# Antibody Fv design against a bacterial DUF503 domain-containing protein

A histidine on a β-strand marked the binding site on the target, a bacterial DUF503 domain-containing protein. In the starting antibody Fv, CDR-H3 paired with this strand through backbone hydrogen bonds.

Target: MIIGVLTLDFFLAYSHSLKEKRRFINSFIGRIQHRFNVSVSEVDFQDSWQRARIAVALVNSEGSMVRQVMDKILAEANDYPEAVLSGHKLDLY

Starting design: VH: QVQLQESGPGLVKPSETLSLTCTVSGGSISSRNWTWIRQPPGKGLEWIGYITPRGITVYNPSLKSRVTISVDTSKSQFSLKLSSVTAADTAVYYCATLSASRNYFGLYMDVWGHGTTVTVSS VL: DIQMTQSPSSVSASVGDRVTITCRASQGIESYLAWYQQKPGKAPKLLIYAADRLESGVPSRFSGSGSGTDFTLTISSLQPEDFATYYCQQNFSIYITFGQGTKVEIK

A model of the two together, with the target as the first chain:
Amino acid sequence: MIIGVLTLDFFLAYSHSLKEKRRFINSFIGRIQHRFNVSVSEVDFQDSWQRARIAVALVNSEGSMVRQVMDKILAEANDYPEAVLSGHKLDLY
Amino acid sequence: QVQLQESGPGLVKPSETLSLTCTVSGGSISSRNWTWIRQPPGKGLEWIGYITPRGITVYNPSLKSRVTISVDTSKSQFSLKLSSVTAADTAVYYCATLSASRNYFGLYMDVWGHGTTVTVSS
Amino acid sequence: DIQMTQSPSSVSASVGDRVTITCRASQGIESYLAWYQQKPGKAPKLLIYAADRLESGVPSRFSGSGSGTDFTLTISSLQPEDFATYYCQQNFSIYITFGQGTKVEIK
């Protein structure tokens, strides 16, 4: 059993309120949940207008499958409009 | 392997606009973040701003009213314009990549150009 | 703005010495910290990212440590080619800032 956790850090350069940030959060999480069978949530910086930390979790019998799915999600994050991906970290358990 | 080279006038008159170009080779300009940094003579590094592949710009707040960074994908170039220059804008100007591709948090300047000296003088 | 303060401003050391440079952030930045080396007349070069991760091609005598507000760059055995100015840089904020630099001089 392999559990993967991908943590994504974003800067929201054009956000001017928590409301604008929530629009981004809902849009990103919704897109990922629609396309991938994963758990996804904002996990830090909830009080910041210009930062978001989002975690994605996946369980599978094969680590290669976890890496493949997370690579696709990372590509989505890196190309997402309105946000700058400022870092990512994949942990496998 | 990405390579960067700055170009532009070495001398700019006060109150005019400093305009620099960074030419990118050995990689795609539309796949990375691009940044400008400057260093006044005998002083430390000062970050100016960056631009993303999606056209998002972020500028140093002390400069933001005077700074424009843009990308020309057809020429594999990105540019810096700094308006209303004074002698305080005399520096070596560097372009660099700003990368998040290290499986760790943060944006890091992993590839730098050679730098170009800009002097602001009457 | 997050201010980055380096110390010392300069250090003179002999080949083979252990050299330690510190960088302090005005607020917590987790591990969003990089170290750069700049030799005279040259562009800076990335040495350390994420506070303690060695960039590819950088000699193993360089190491980084710290998190939060206090960070250290260590050169375990100083070499003649290590004469340079060293800068820390934070990117925890959307606005990037550098420390003022530490000049390492070989005796």
């Amino acid at each position: 059993m392999i559990i993967g956790v991908l943590t994504l850090d974003f800067f929201l350069a054009y956000s001017h309120s928590l409301k604008e940030k929530r629009r981004f959060i809902n849009s990103f999480i919704g897109r990922i949940q629609h396309r991938f069978n994963v758990s996804v949530s904002e996990v830090d910086f909830q009080d910041s207008w210009q930062r978001a930390r989002i975690a994605v979790a996946l369980v599978n019998s094969e680590g290669s499958m976890v890496r493949q799915v997370m690579d696709k999600i990372l590509a989505e994050a890196n190309d997402y409009p309105e946000a700058v991906l400022s870092g990512h970290k994949l942990d496998l358990y | 392997q990405v390579q960067l080279q700055e170009s532009g006038p070495g001398l700019v008159k006060p109150s005019e606009t400093l305009s620099l170009t960074c030419t990118v080779s050995g990689g795609s300009i539309s796949s990375r973040n691009w940044t400008w940094i400057r260093q006044p003579p005998g002083k430390g590094l000062e970050w100016i701003g960056y631009i993303t592949p999606r056209g998002i710009t972020v500028y140093n707040p002390s400069l933001k009213s005077r700074v424009t960074i843009s990308v020309d994908t057809s020429k594999s170039q990105f540019s810096l314009k700094l308006s209303s220059v004074t002698a305080a804008d005399t520096a070596v100007y560097y372009c660099a990549t700003l990368s998040a591709s290290r499986n760790y948090f943060g944006l890091y300047m992993d590839v730098w150009g050679h730098g170009t000296t800009v002097t602001v003088s009457s | 703005d997050i201010q980055m303060t380096q110390s010392p401003s300069s250090v003179s050391a002999s080949v083979g010495d252990r050299v330690t440079i510190t960088c302090r952030a005005s607020q917590g930045i987790e591990s969003y910290l990089a170290w750069y080396q700049q030799k005279p007349g040259k562009a800076p070069k990335l040495l350390i990212y994420a506070a303690d991760r060695l960039e590819s091609g950088v000699p193993s005598r360089f190491s980084g440590s710290g998190s939060g507000t206090d960070f250290t760059l260590t050169i375990s055995s100083l070499q003649p080619e290590d004469f340079a100015t060293y800068y820390c840089q934070q990117n925890f904020s959307i606005y990037i800032t550098f420390g003022q630099g530490t000049k390492v001089e070989i005796k």

Every structure and outcome here came from computational prediction, and none was measured. Antibody residues carry VH or VL and are numbered sequentially along each chain; unprefixed residues belong to the target. The parent sequence means the best design at the time of each trial.

Trial 1. The binder bearing VH p.Ala100Ile + VL p.Ile94Met was predicted to bind better than the starting design. In CDR-H3, VH Ile100 traded a backbone hydrogen bond to His88 for packing against Leu85, while VH Asn103 paired with the His88 backbone. In CDR-L3, VL Met94 still covered Phe11 and Ala13 and also reached Gln50. Broader packing probably helped, though neither mutation was isolated. Both were carried forward.

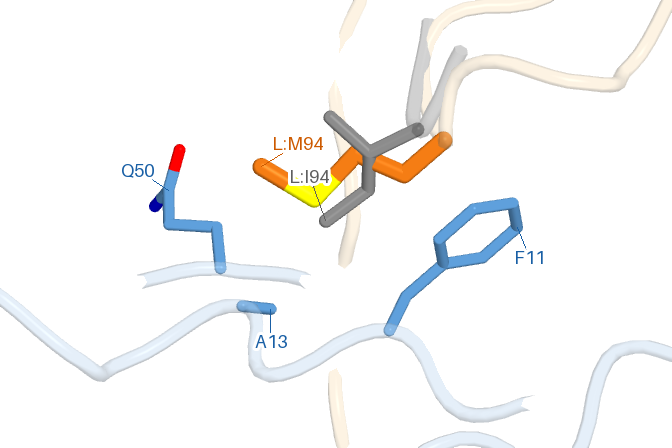
VL p.Ile94Met is shown with the old side chain gray, the new one orange, and target Phe11, Ala13 and Gln50 blue. Dashes in these pictures mark polar contacts in a single prediction; only those that persist from model to model count as bonds in the text.

Trial 2. The VH p.Thr52Trp + VH p.Arg102Pro + VL p.Asn91Thr variant was expected to bind about as well as the parent sequence. VH Trp52 extended CDR-H2 packing from Val84 to Leu85, but VH Pro102 only grazed His88, where arginine had packed, and VH Asn103 lost its backbone pairing. VL position 91 remained marginal to Phe11. Gains and losses may have cancelled, and the parent sequence stayed.

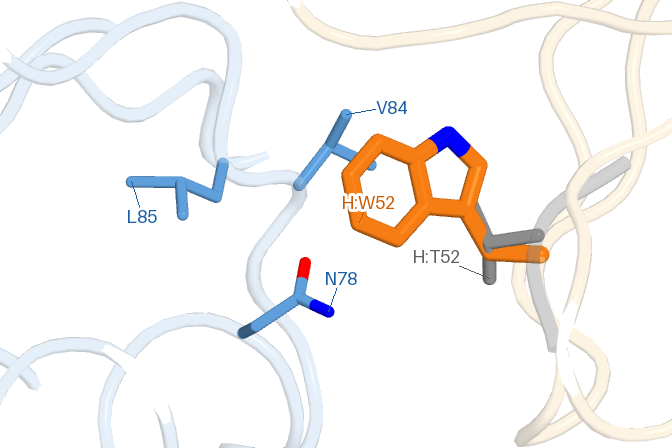
VH p.Thr52Trp is shown with target Asn78, Val84 and Leu85.

Trial 3. With VH p.Gly106Ser + VL p.Tyr32Trp, predicted affinity fell far below that of the parent sequence. VH Ser106 lost the glycine's backbone bond with Ser86, and VH Asn103 came unpaired from His88. In CDR-L1, VL Trp32 lay against Asp9 and Ser86 without tyrosine's hydrogen bond to Asp9. Strand pairing may have needed glycine's small size, although the bulky indole could also have displaced the loop. Neither mutation was kept.

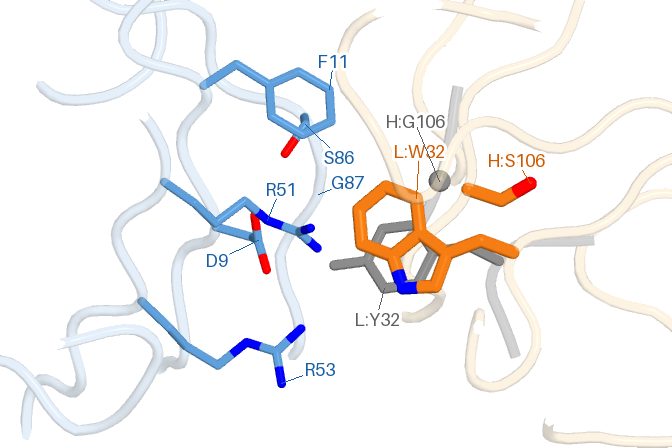
VL p.Tyr32Trp + VH p.Gly106Ser are shown with target Asp9, Arg51, Ser86 and Gly87.

Trial 4. VH p.Arg102Asn + VL p.Tyr32Ala was predicted to preserve the affinity of the parent sequence. VH Asn102 rested on His88 as arginine had. VL Ala32 gave up the Asp9 hydrogen bond, but VH Ile100, VH Phe105 and VH Leu107 gained packing against Gly87, Arg53 and Phe11, respectively, perhaps compensating. The tyrosine seemed dispensable in this setting. The parent sequence was retained.

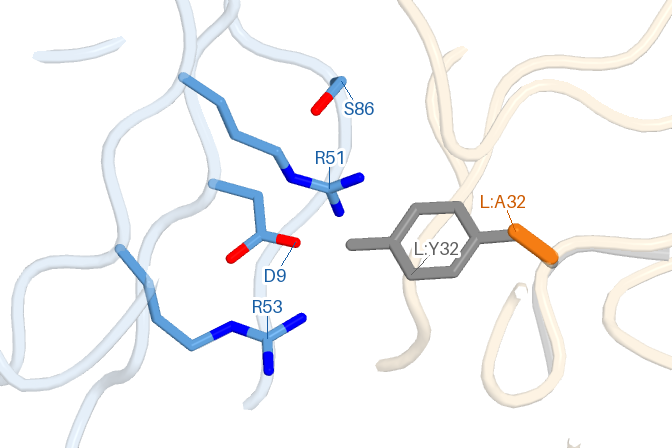
VL p.Tyr32Ala is shown with target Asp9, Arg51, Arg53 and Ser86.

Trial 5. With VH p.Pro53Lys + VH p.Arg102Tyr + VL p.Ser93Asp in place, the binder was predicted to outbind the parent sequence. VH Lys53 reached helical Asn78 from a CDR-H2 position that had lacked steady contact. VH Tyr102 touched His88 less than arginine had, and VL position 93 stayed peripheral. Elsewhere, VH Leu107 met Phe11 and VL Tyr32 bonded to Ser86, so the benefit may have been partly indirect. All three mutations were adopted.

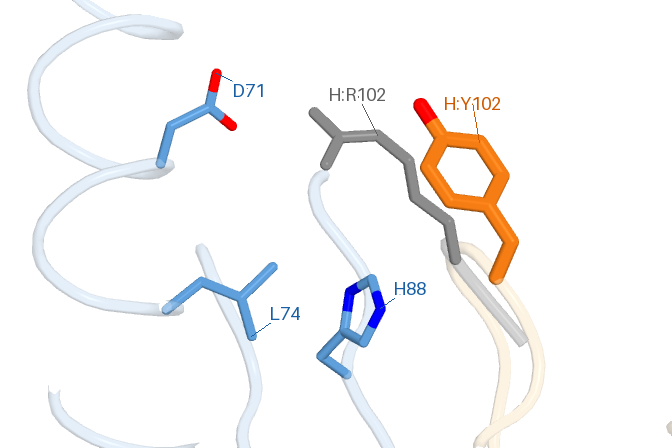
VH p.Arg102Tyr is shown with target Asp71, Leu74 and His88.

Trial 6. The binder bearing VH p.Tyr102Leu + VH p.Phe105Tyr was computed to bind worse than the parent sequence. VH position 102 still only brushed His88. VH Phe105 had spanned Thr7, Asp9, Gly87, His88 and Lys89, whereas tyrosine held just Asp9 and Gly87, suggesting that its hydroxyl fitted this sheet surface poorly. The pair was dropped.

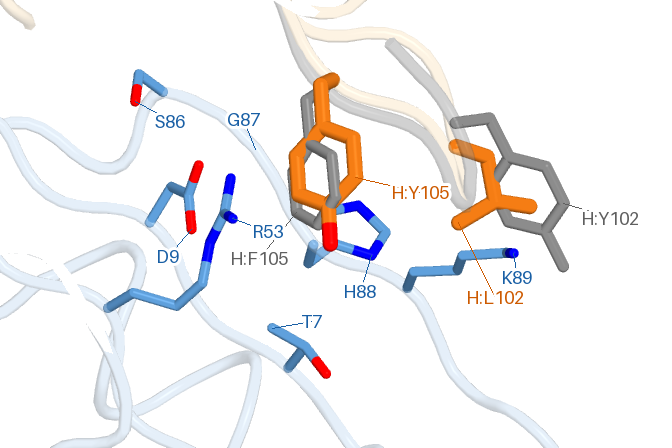
VH p.Phe105Tyr + VH p.Tyr102Leu are shown with target Thr7, Asp9, Gly87, His88 and Lys89.

Trial 7. The VH p.Ile56Pro + VH p.Ile100Val + VH p.Asn103Val variant was expected to bind far less avidly than the parent sequence. In CDR-H2, VH Pro56 kept Tyr14 and Glu82 but released Ala83 and Val84. VH Val100 scarcely reached Leu85, VH Val103 lost the hydrogen bonds to His88 and Leu90, and VH Tyr104 came unpaired from His88. Weaker packing and strand pairing probably both contributed, and the set was discarded.

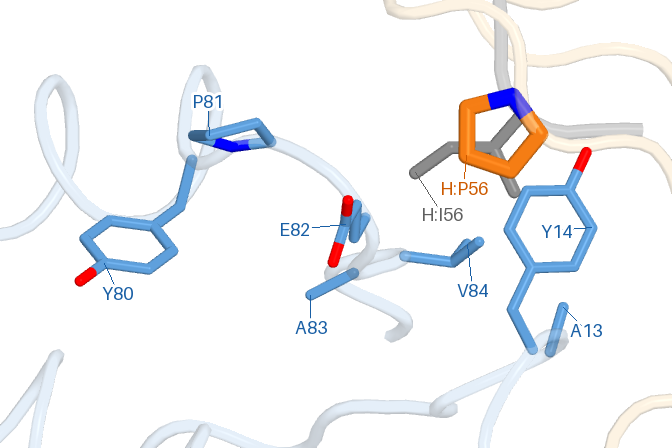
VH p.Ile56Pro is shown with target Tyr14, Glu82, Ala83 and Val84.

Trial 8. For VL p.Glu30Gln + VL p.Met94Gln, modelled affinity was lower than for the parent sequence. Neutralizing VL Glu30 removed its salt bridge with Arg53, along with likely repulsion from Asp9 and Asp44. VL Gln94 retained Phe11 and Ala13 and hydrogen-bonded to Gln50. The missing bridge, or a polar amide beside Phe11, may have outweighed those gains. Neither was kept.

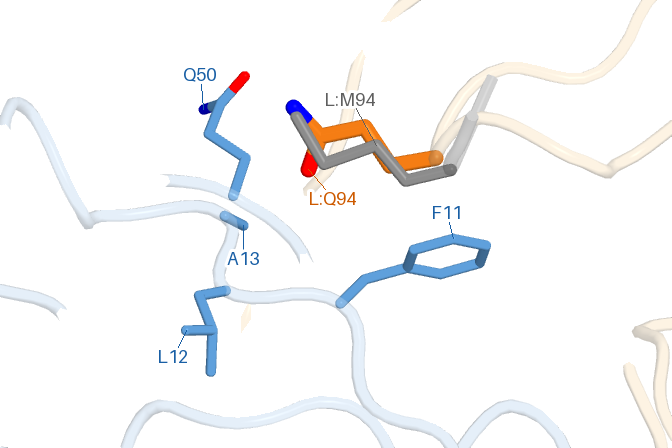
VL p.Met94Gln is shown with target Phe11, Ala13 and Gln50.

Trial 9. VH p.Ser101Arg + VL p.Ala51Tyr was predicted to enhance affinity over the parent sequence. Their own contacts did not explain this: VH position 101 still only skimmed His88, and VL position 51, in CDR-L2, still had no steady contact. However, VH Tyr102 now hydrogen-bonded to Asp71 and packed against Leu74 and His88, suggesting an indirect effect on the loop. Both were carried forward.

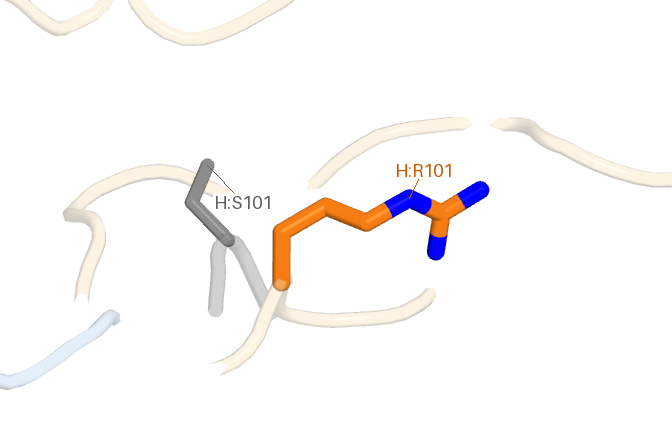
VH p.Ser101Arg is shown with no target residue near enough to draw.

Trial 10. With VH p.Tyr102Arg + VH p.Tyr104Pro in place, predicted binding fell far short of the parent sequence. VH Arg102 lost Asp71 and Leu74 and hardly met His88. Proline has no backbone NH to donate, which plausibly explained why VH Pro104 no longer paired with His88. VH Asn103 also lost its His88 bond. The pair was rejected.

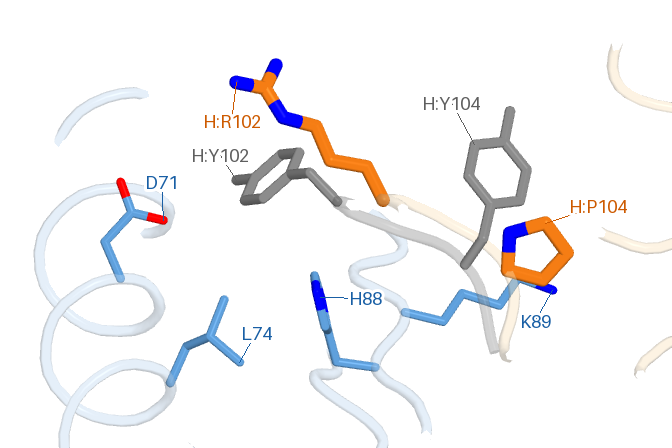
VH p.Tyr102Arg + VH p.Tyr104Pro are shown with target Asp71, Leu74, His88 and Lys89.

Trial 11. The binder bearing VH p.Tyr50Pro + VH p.Tyr104Trp was predicted to bind worse than the parent sequence. VH Trp104 kept the His88 pairing and added packing against Lys89, while VH Pro50 lost only glancing contacts with Phe11 and Val84. Apart from a lost bond between VL Tyr32 and Ser86, the contacts explained little; proline may have strained the base of CDR-H2. Neither was adopted.

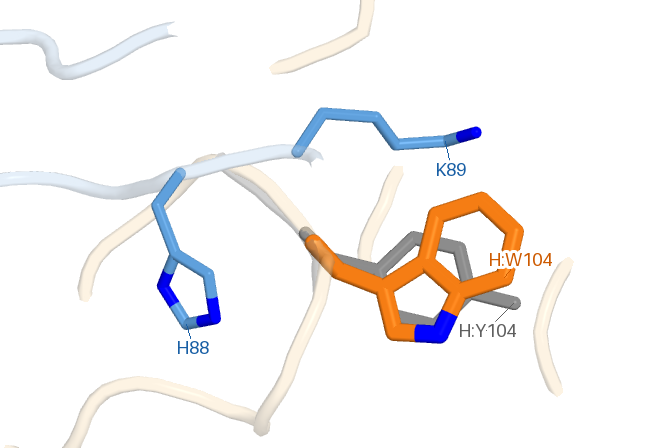
VH p.Tyr104Trp is shown with target His88 and Lys89.

Trial 12. The VH p.Arg54Phe + VH p.Val58Phe + VH p.Asn103Glu variant was expected to bind much less avidly than the parent sequence. VH Phe54 replaced the Asp79 salt bridge with packing. VH Phe58 covered Phe11, Ala13 and Val84 where valine had only grazed Ala13, but VH Ile56 lost Ala83 and Val84. VH Glu103 left Lys89 and Leu90 for a salt bridge with Arg67. The new contacts apparently could not replace the old, and the set was dropped.

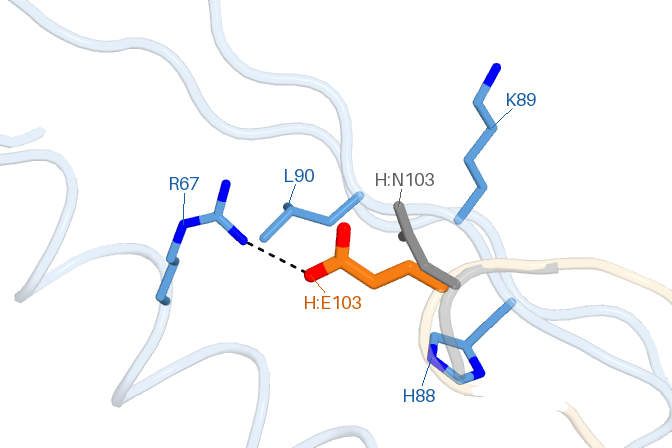
VH p.Asn103Glu is shown with target Arg67, His88, Lys89 and Leu90.

Trial 13. With VH p.Tyr104Glu + VL p.Glu30Ser, computed affinity was lower than for the parent sequence. VH Glu104 kept its backbone pairing and formed a salt bridge with Lys89, but VH Tyr102 lost Asp71, Leu74 and His88, and VL Arg53 came near the like-charged Lys89. VL Ser30 forfeited the bridge to target Arg53, a possible cost shared with trial 8. The parent sequence stayed.

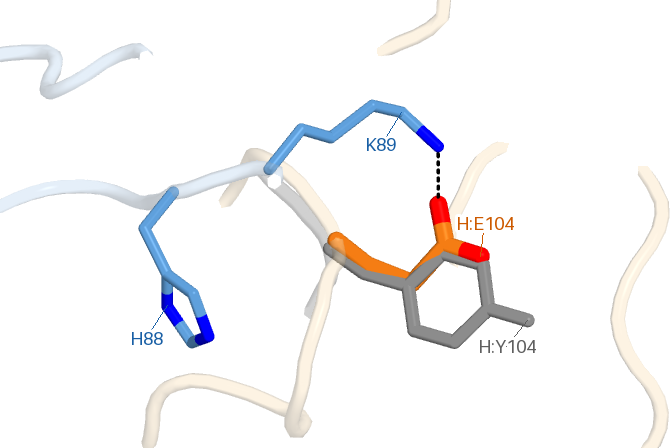
VH p.Tyr104Glu is shown with target His88 and Lys89.

Trial 14. VH p.Ile100Val + VH p.Asn103Gly + VH p.Tyr104Leu was predicted to reduce affinity greatly relative to the parent sequence. VH Val100 held Ser86 but not Leu85 or Gly87, VH Gly103 lost Lys89 and Leu90, and VH Tyr102 left Leu74. Backbone bonds to His88 survived at VH positions 103 and 104, suggesting that these were insufficient without side-chain support. None was kept.

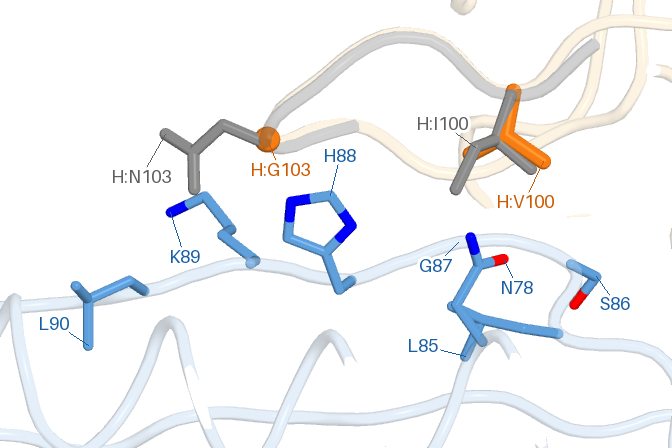
VH p.Ile100Val + VH p.Asn103Gly are shown with target Leu85, Ser86, His88, Lys89 and Leu90.

Trial 15. With VH p.Ile100Asn + VL p.Tyr95Pro in place, the binder was predicted to underperform the parent sequence. Polar VH Asn100 merely brushed Asn78 and Leu85, where isoleucine had covered Leu85 through Gly87. VL Pro95 lost a faint Gln50 contact, and neighboring VL Met94 released Ala13. Reduced nonpolar packing was a plausible cause, and both were discarded.

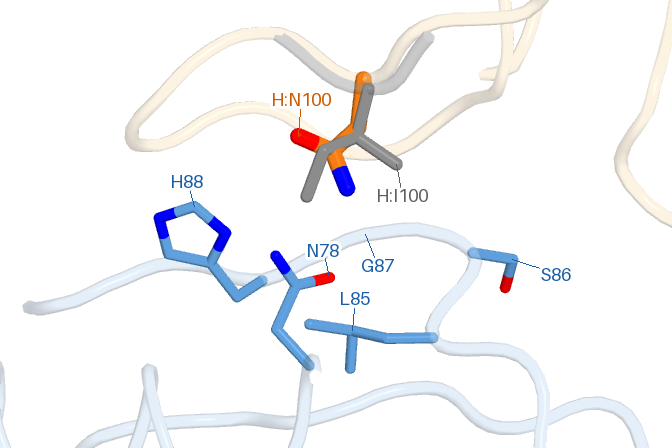
VH p.Ile100Asn is shown with target Asn78, Leu85, Ser86 and Gly87.

Trial 16. The binder bearing VH p.Tyr102Arg + VH p.Phe105Leu was computed to bind worse than the parent sequence. VH Arg102 formed a salt bridge with Asp71 but lost packing against Leu74 and His88, while the smaller VH Leu105 no longer reached Thr7 or Lys89. The original rings probably covered these surfaces better. Neither mutation was adopted.

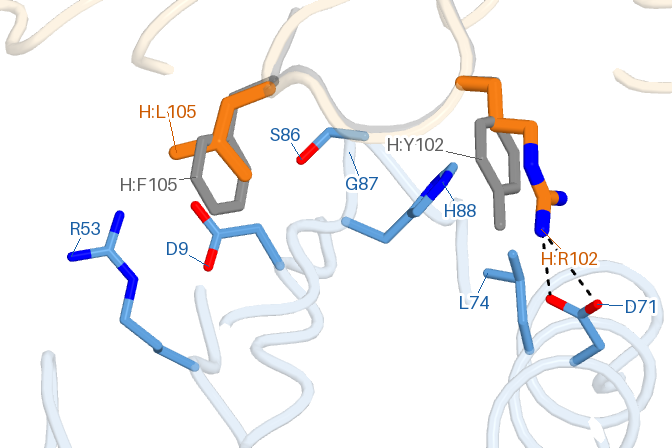
VH p.Phe105Leu + VH p.Tyr102Arg are shown with target Asp9, Asp71, Leu74, Gly87 and His88.

The best design emerged from trial 9 and included the mutations of trials 1 and 5. It was predicted to bind far better than the start, with a confidently modelled interface.

Final design: VH: QVQLQESGPGLVKPSETLSLTCTVSGGSISSRNWTWIRQPPGKGLEWIGYITKRGITVYNPSLKSRVTISVDTSKSQFSLKLSSVTAADTAVYYCATLSIRYNYFGLYMDVWGHGTTVTVSS VL: DIQMTQSPSSVSASVGDRVTITCRASQGIESYLAWYQQKPGKAPKLLIYAYDRLESGVPSRFSGSGSGTDFTLTISSLQPEDFATYYCQQNFDMYITFGQGTKVEIK

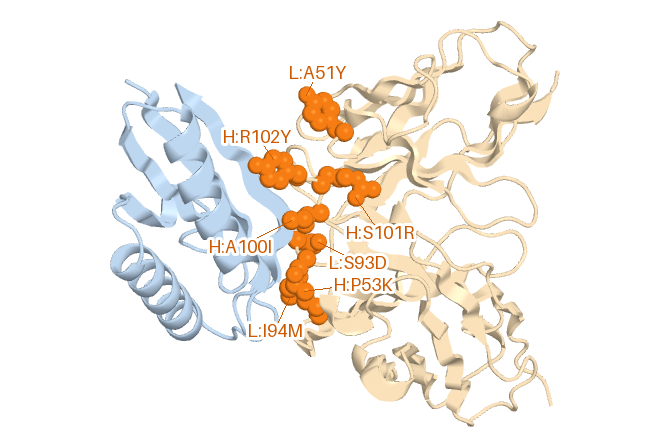
The final complex is shown with the target pale blue, the binder pale orange, and side chains that differ from the start as orange spheres.

The predictions favored a CDR-H3 whose backbone paired with Ser86 and His88 through VH Gly106 and VH position 104. Around that pairing, they favored nonpolar VH Ile100 over Leu85, VH Tyr102 against Asp71 and Leu74, the VH Asn103 amide at the Leu90 backbone, and the plain ring of VH Phe105 across the sheet. On the flanks, they favored nonpolar VH Ile56 and VL Met94, with complementary charges from VH Arg54 to Asp79 and from VL Glu30 to target Arg53. Because mutations were always combined, each preference remained an inference. The predictions disfavored variants that put proline into the paired segment, replaced VH Gly106, shortened VH Ile100, altered VH Asn103 or VH Phe105, or removed either salt bridge, even when new contacts appeared elsewhere.